Researcher: The starting design is a nanobody against the PGDYG protein, and the target sequence may be just one domain of it.

Target: MNYKVEVKCQAVQFDGNLVNMPNWFLDRFAVAKQNNEWLLFDDDNGESVIQLGDYVVLYPDDGLEIVPADVFATRFTAYA

Starting design: EVQLQESGGGLVQAGGSLRLSCAASGSITSILQSGWYRQAPGKQREVVAVIKSNGRTFYVDSVKGRFTISRDNAKNTVYLQMNSLKPEDTAVYYCNVGYYGDEFEEEWGKGTLVTVSS

In silico complex, binder last:
Amino acid sequence: MNYKVEVKCQAVQFDGNLVNMPNWFLDRFAVAKQNNEWLLFDDDNGESVIQLGDYVVLYPDDGLEIVPADVFATRFTAYA
Amino acid sequence: EVQLQESGGGLVQAGGSLRLSCAASGSITSILQSGWYRQAPGKQREVVAVIKSNGRTFYVDSVKGRFTISRDNAKNTVYLQMNSLKPEDTAVYYCNVGYYGDEFEEEWGKGTLVTVSS
């Protein structure tokens, strides 16, 4: 049997400028730049490398995914 | 303009402890996060720990369980308690702050040397 389910999430495209980030990002994460890369810190994973243009996706169960922009465009659909 | 001054560096034996301080002065009302970085000889500067304005703290794996970042808001001072020090922790330690302007901006301290002897 094959099943699918629609899961709604929040996402923001990371541009290296925290002024542009929503409160759910600012409340949960810190960023640092070193060695010409960006690092995203979260409670569960410590640091992760993030690229400019990646989407940070937050799921209802507090699951976190960092998704390249081209993959995000194919996997996610905006809704009102 | 934010001005930052580190203190507390020095020479310590492996297994020892040091506490670094970073005092902030000037226009400090927009600070989003503060952090400690280090630069070992011949290496690039790397992040060690970050504390957010909401009090959340983050550490790189190499220092977890040994280092603790904290803040005293009344003194505008951020601390790094360094325990169980190793020779590999030898570096110049810099504090920084990140804050709002038109973009995310950073200010850096001048650095304090920590030397851990074997």

How does it sit?

Modeller: Every structure and binding outcome here is a prediction, with nothing measured experimentally. Numbering is sequential along each chain, not by an antibody scheme.

In CDR2, the binder's V50, K52 and F58 lie against target A30, and F58 also covers target F29, F41 and D42. K52, N54 and R56 hydrogen-bond to the target backbone at L26, D27 and F29, while R56 forms a salt bridge with target D43. CDR1's Q33 bonds to the backbone of target V31. Framework Q44, V47 and V60 meet the target around A32, Q34, N35 and F41, and CDR3's Y100 and F104 reach target N17, L18 and V19.

Researcher: The first trial combines Q33V, F58V and G101V. What happens to complex formation?

Modeller: It is predicted to be strongly disfavoured, with no reliable pose. Valine cannot make Q33's side-chain hydrogen bond or cover as much as F58's ring, and it stiffens CDR3 where G101 grazes target V19. Any of these could be responsible.

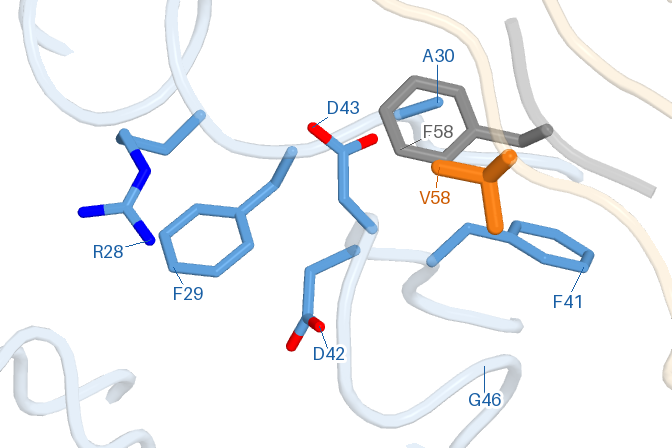
F58V near target A30, F41 and D42, with the old side chain gray, the new one orange and target residues blue. These views use one predicted model apiece and draw its polar contacts as dashes; the text goes by what most predictions agree on, which may be fewer bonds.

Researcher: Would K52L bind any differently from the starting design?

Modeller: Yes, far more strongly in the prediction, so it becomes the running best. Leucine gives up lysine's hydrogen bonds to the backbone of target L26 and F29 but keeps the packing on F29 and A30. Binder Q33 also gains contact with target L18. I infer that a greasy side chain suits this spot better than a partly buried charge.

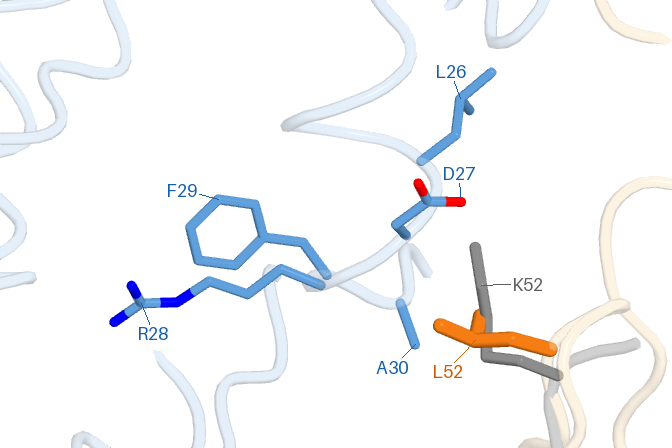
K52L beside target L26, F29 and A30.

Researcher: Can you tell me whether Y100N damages the interface?

Modeller: No, predicted binding holds, and the running best stays. In this design the CDR3 tyrosine only brushes target V19, and asparagine rests against the same residue. The ring seems to add little.

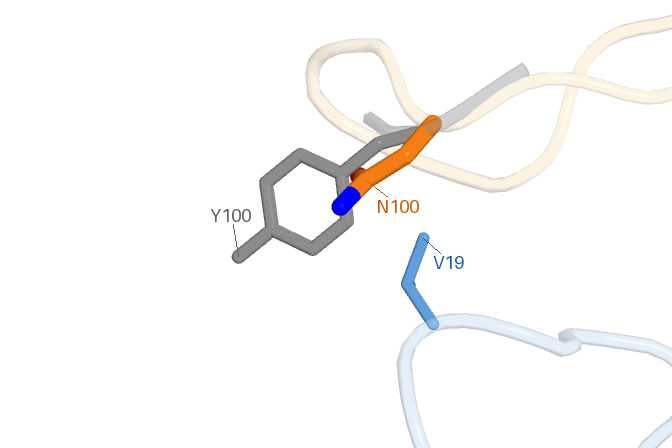
Y100N beside target V19.

Researcher: Does L52R show enhanced affinity over the running best?

Modeller: No, predicted affinity is greatly diminished, and no dependable pose emerges. Leucine's packing on target F29 and A30 is traded for a long, charged side chain. Lysine does dock here, so charge alone is an incomplete explanation, and arginine's broader tip may fit poorly.

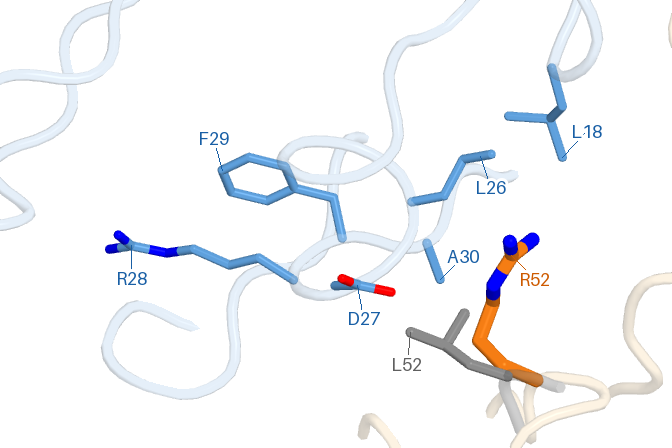
L52R near target L26, F29 and A30.

Researcher: What does L52F do to complex formation?

Modeller: It is predicted to be heavily disfavoured, with no convincing placement. Phenylalanine is hydrophobic too, but its rigid ring may be too large for the space leucine fills against target F29 and A30.

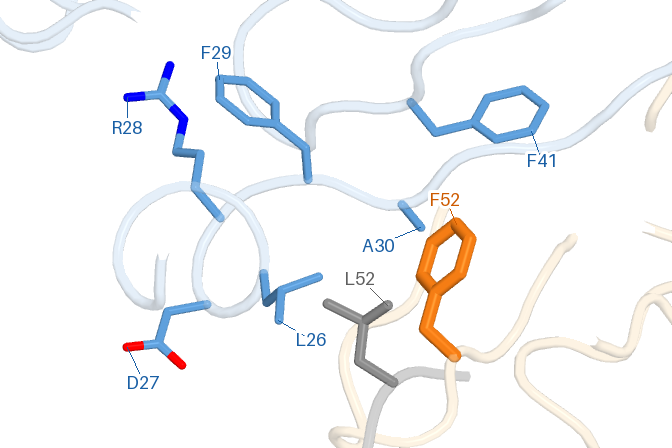
L52F near target F29, A30 and F41.

Researcher: Would L52M bind any differently?

Modeller: Yes, much more weakly by prediction, again without a trustworthy pose. Methionine is nonpolar and close to leucine in size, so the contacts don't explain this well. Perhaps an unbranched chain matches neither leucine's fit on target F29 and A30 nor lysine's hydrogen bonds.

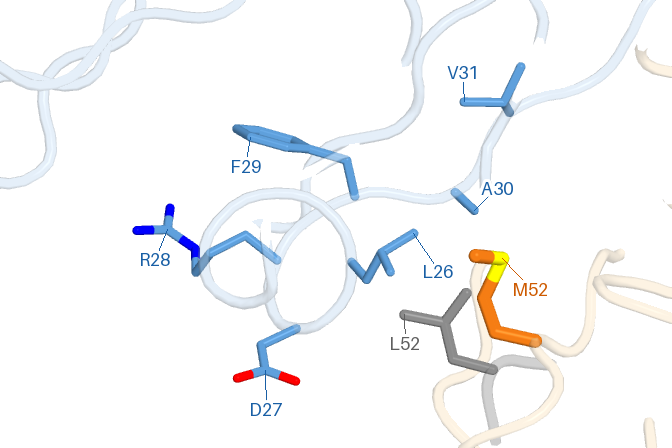
L52M near target F29, A30 and V31.

Researcher: Do Q33K, Y100F and F104Y together damage the interface?

Modeller: Yes, predicted binding suffers badly and the pose is uncertain. Q33 packs on target L18 and V31 and bonds to the V31 backbone, whereas binder Y100 and F104 make little contact in the running best. That makes a charge at 33 the natural suspect, but the trial doesn't isolate it.

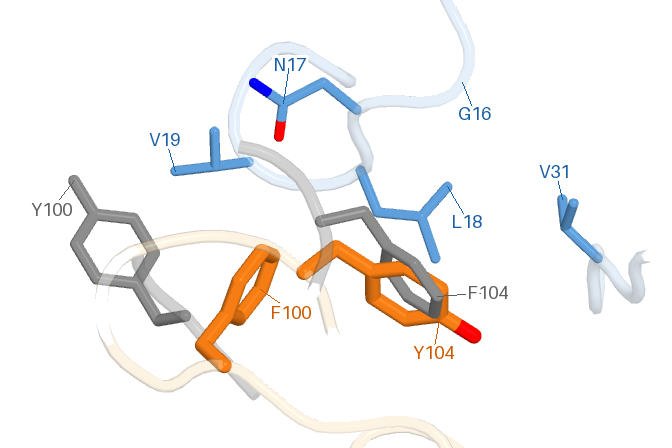
Y100F and F104Y near target N17, L18 and V19.

Researcher: Is affinity enhanced by R56E, F58G and Y100F?

Modeller: No, it is predicted to fall sharply, with no settled pose. Glutamate puts a negative charge where R56 pairs with target D43, and glycine removes the ring lying across target A30, F41, D42 and D43. Either could be costly, while Y100F alters only a marginal contact.

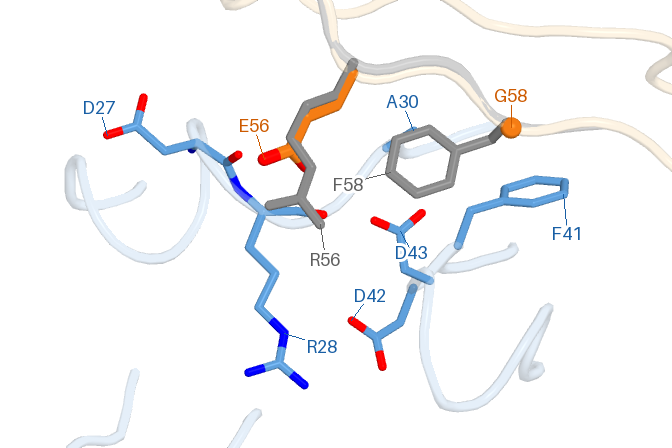
F58G and R56E near target D27, F41 and D43, with the variant laid onto the earlier design's pose.

Researcher: How does complex formation fare with L52K, E103S and F104K?

Modeller: It is predicted to be disfavoured. Lysine restores the hydrogen bonds to the backbone of target L26 and F29, while binder positions 103 and 104 have no lasting contact before or after. The result fits the earlier preference for leucine, though the CDR3 mutations may contribute.

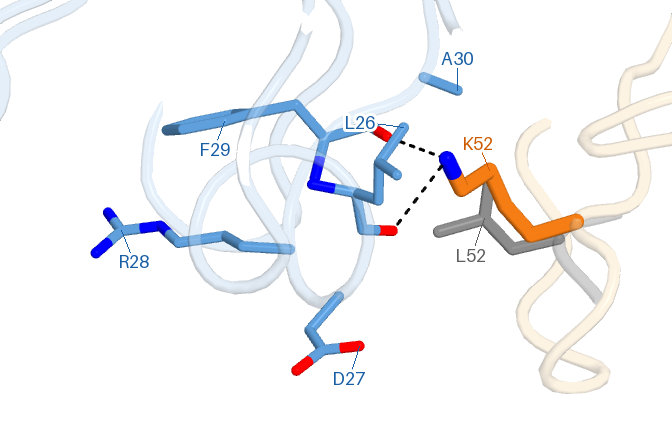
L52K beside target L26, F29 and A30.

Researcher: Would T57R bind any differently from the running best?

Modeller: No, essentially no differently in the prediction, so it isn't kept. Threonine and arginine both just skim target D43. A positive charge nearby in the sequence evidently doesn't guarantee a salt bridge.

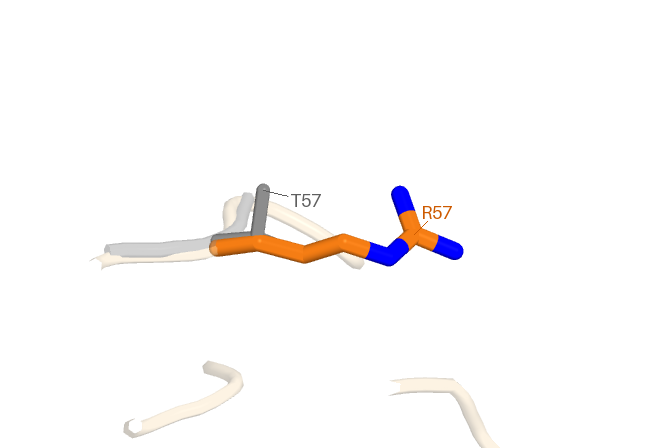
T57R, with no target residue close enough to be drawn.

Researcher: Does R56N harm the interface?

Modeller: Yes, predicted binding suffers greatly. Asparagine keeps the hydrogen bond to the backbone of target D27 but loses the salt bridge with D43. As this is the only mutation, it points to that charge pair as a major support.

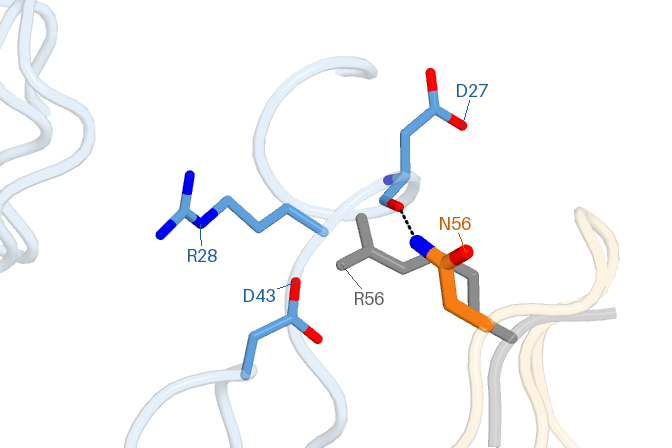
R56N near target D27, R28 and D43.

Researcher: Does the variant with R56Y, D102S and E103Y show enhanced affinity?

Modeller: No, predicted affinity is diminished. Tyrosine at 56 loses both the bond to target D27 and the salt bridge, and merely grazes D43. Position 102 stays out of contact, but Y103 newly packs on target G16, N17 and W38, and binder L52 picks up target R28. These gains may cushion the loss of arginine, though their effect can't be separated.

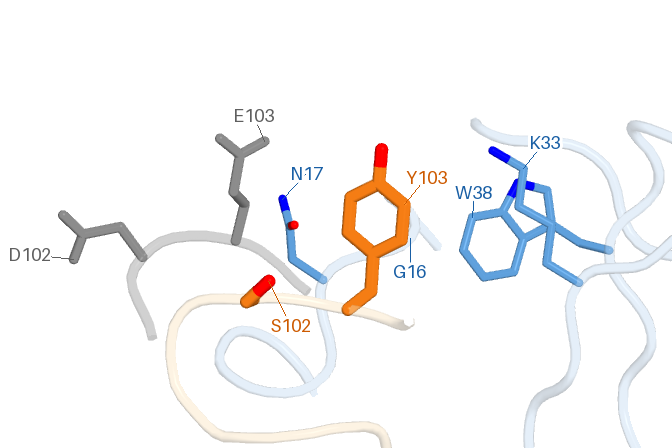
E103Y and D102S near target G16, N17 and W38, with the old binder laid onto the new pose.

Researcher: What is the outcome for complex formation with L52I, N54W and R56I?

Modeller: It is predicted to be strongly disfavoured, with no credible pose. Isoleucine moves the branch point against target F29 and A30, tryptophan adds bulk where N54 bonds to the target D27 backbone, and R56's salt bridge is gone. That last loss could suffice, so we learn little about the other mutations.

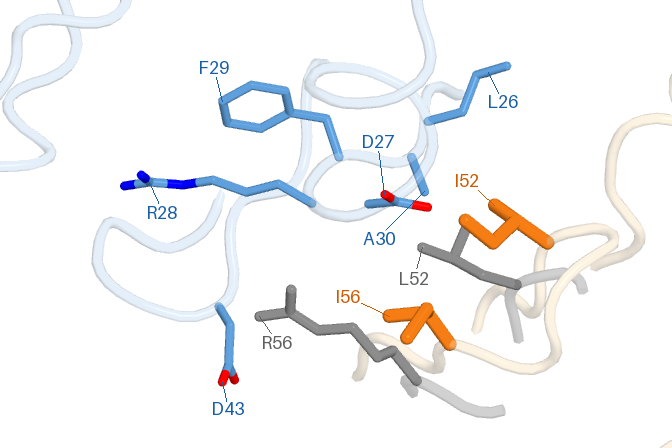
L52I and R56I near target D27, F29, A30 and D43.

Researcher: Would L32S bind any differently?

Modeller: Yes, more strongly in the prediction, and it becomes the running best. The CDR1 leucine packs on target L18 and V19, whereas serine touches L26, and binder Y100 gains contact with target W38. The loops may settle differently, but the contacts don't clearly explain the gain.

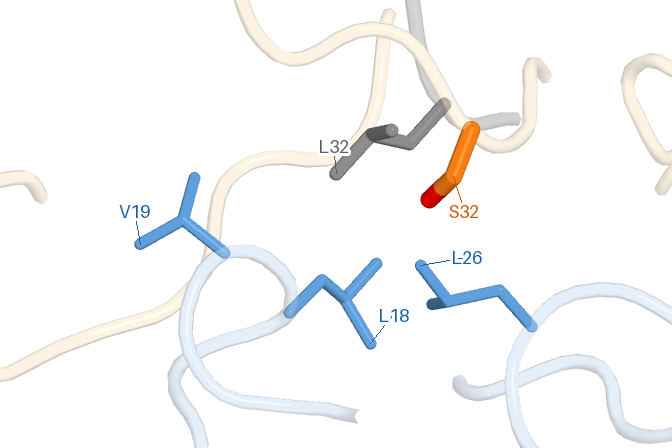
L32S near target L18, V19 and L26.

Researcher: Do S30N, S32F and G98L damage the interface?

Modeller: No, they are predicted to benefit binding, and all three are carried forward in the running best. F32 spans target L18, V19 and L26, uniting the contacts that leucine and serine make separately. In CDR3, L98 packs on target L18, which glycine only brushes. Position 30 has no steady contact either way.

Binder F104 gains target N17 and L18, Y100 shifts from target L18 and W38 to V19, and Q33 loses its packing on target V31 but keeps the hydrogen bond. Fuller coverage of this hydrophobic patch plausibly helps, though no one mutation can take the credit.

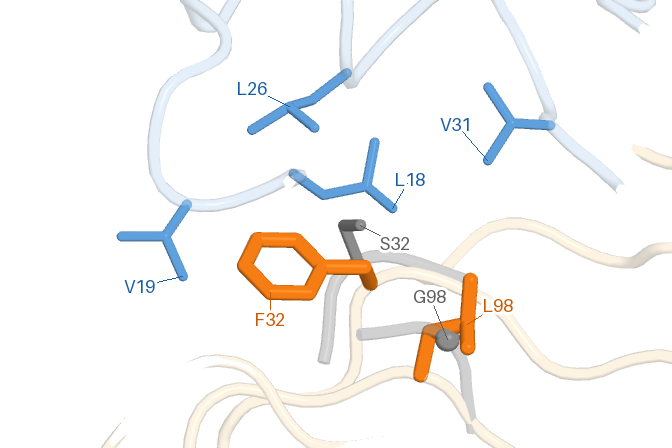
S32F and G98L near target L18, V19 and L26.

Researcher: Does Y100D enhance affinity over that running best?

Modeller: No, predicted affinity is comparable, and tyrosine stays. Aspartate lies against target V19 just as tyrosine does. With asparagine also tolerated, this looks like an undemanding position at the edge of the interface.

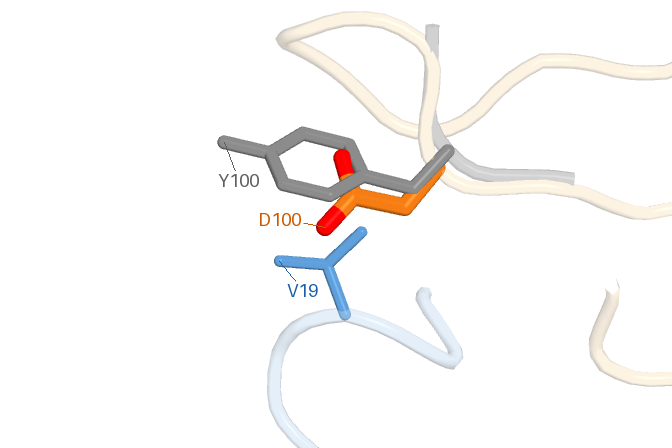
Y100D beside target V19.

Researcher: What do Y100D, F104K and E105N do to complex formation?

Modeller: They are predicted to leave it about unaffected, so none is kept. D100 still meets target V19. Lysine loses F104's packing on target N17, L18 and V19, while N105 lightly touches N17 and V19, which glutamate doesn't. The ring at 104 appears dispensable, at least in this combination.

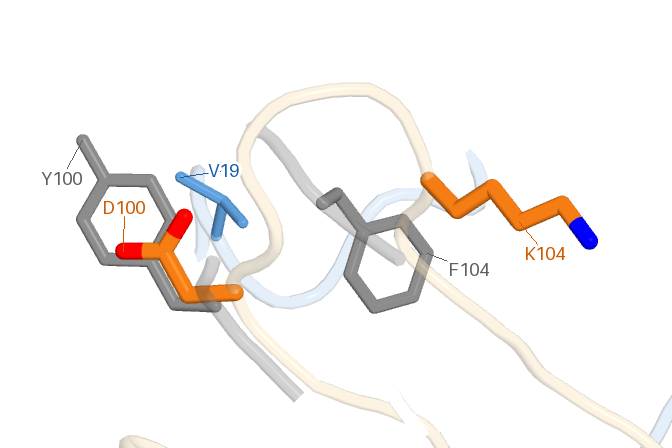
F104K and Y100D near target V19, with the old binder laid onto the new pose.

Researcher: Would L52F, N54D and F58W bind any differently?

Modeller: Yes, far more weakly by prediction, with no reliable pose. Larger rings replace L52 on target F29 and A30 and F58 on target A30 and F41, and aspartate brings a negative charge beside target D27. L52F is already very damaging alone in an earlier design, so the other two can't be judged.

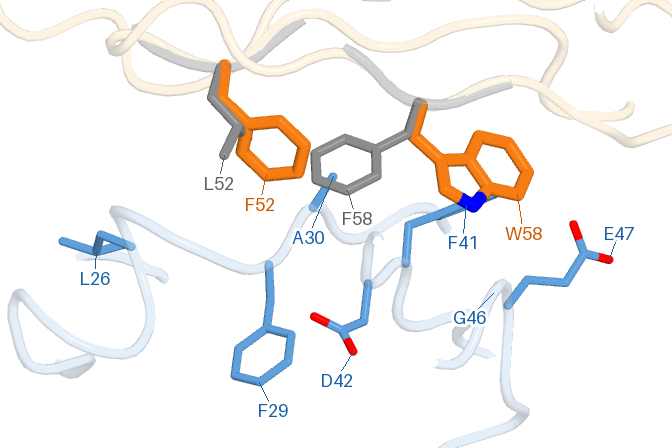
F58W and L52F near target F29, A30 and F41, with the variant laid onto the earlier design's pose.

Researcher: Do Q33D, L52Y and N54S damage the interface?

Modeller: Yes, predicted binding suffers severely, and the placement is unresolved. Aspartate can't donate Q33's hydrogen bond to the target V31 backbone, tyrosine may crowd target F29 and A30, and serine may fall short of the target D27 backbone. Their shares of the loss are unknown.

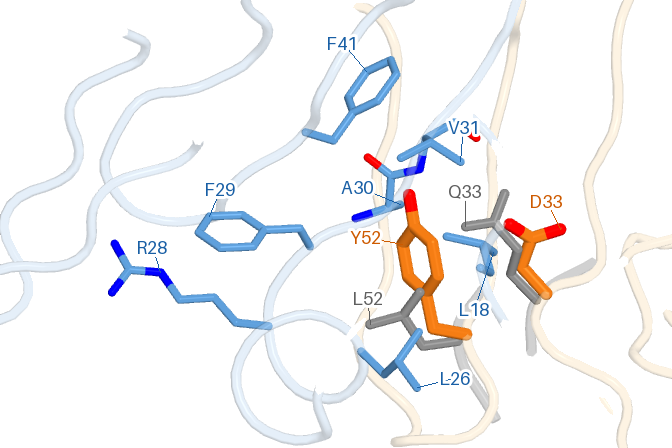
L52Y and Q33D near target F29, A30 and V31, with the variant laid onto the earlier design's pose.

Researcher: Which design comes out best overall?

Modeller: The one carrying S30N, L32F, K52L and G98L relative to the start. It is predicted to bind far better, with a confidently modelled interface.

Final design: EVQLQESGGGLVQAGGSLRLSCAASGSITNIFQSGWYRQAPGKQREVVAVILSNGRTFYVDSVKGRFTISRDNAKNTVYLQMNSLKPEDTAVYYCNVLYYGDEFEEEWGKGTLVTVSS

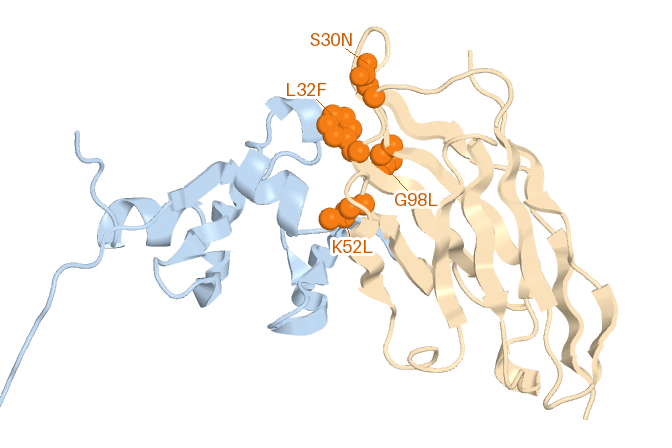
The whole final complex, with the target pale blue, the binder pale orange and the side chains that differ from the start as orange spheres.

Researcher: So what does this target want from a binder?

Modeller: The clearest preferences in the predictions are in CDR2: leucine at 52 against target F29 and A30, and arginine at 56 to pair with target D43. They also favour covering target L18, V19 and L26 with F32 and L98, although these arrive together and serine beats leucine at 32, so hydrophobicity alone isn't the rule.

Keeping Q33 and N54 for backbone hydrogen bonds, and the F58 ring over target A30 and F41, looks prudent, but they change only in combinations. The framework contacts from Y37, Q44, V47 and V60 go untested, while binder positions 57, 100 and probably 104 allow some freedom. The predictions argue most strongly against removing the positive charge at 56, or replacing leucine at 52 with arginine, phenylalanine or even methionine.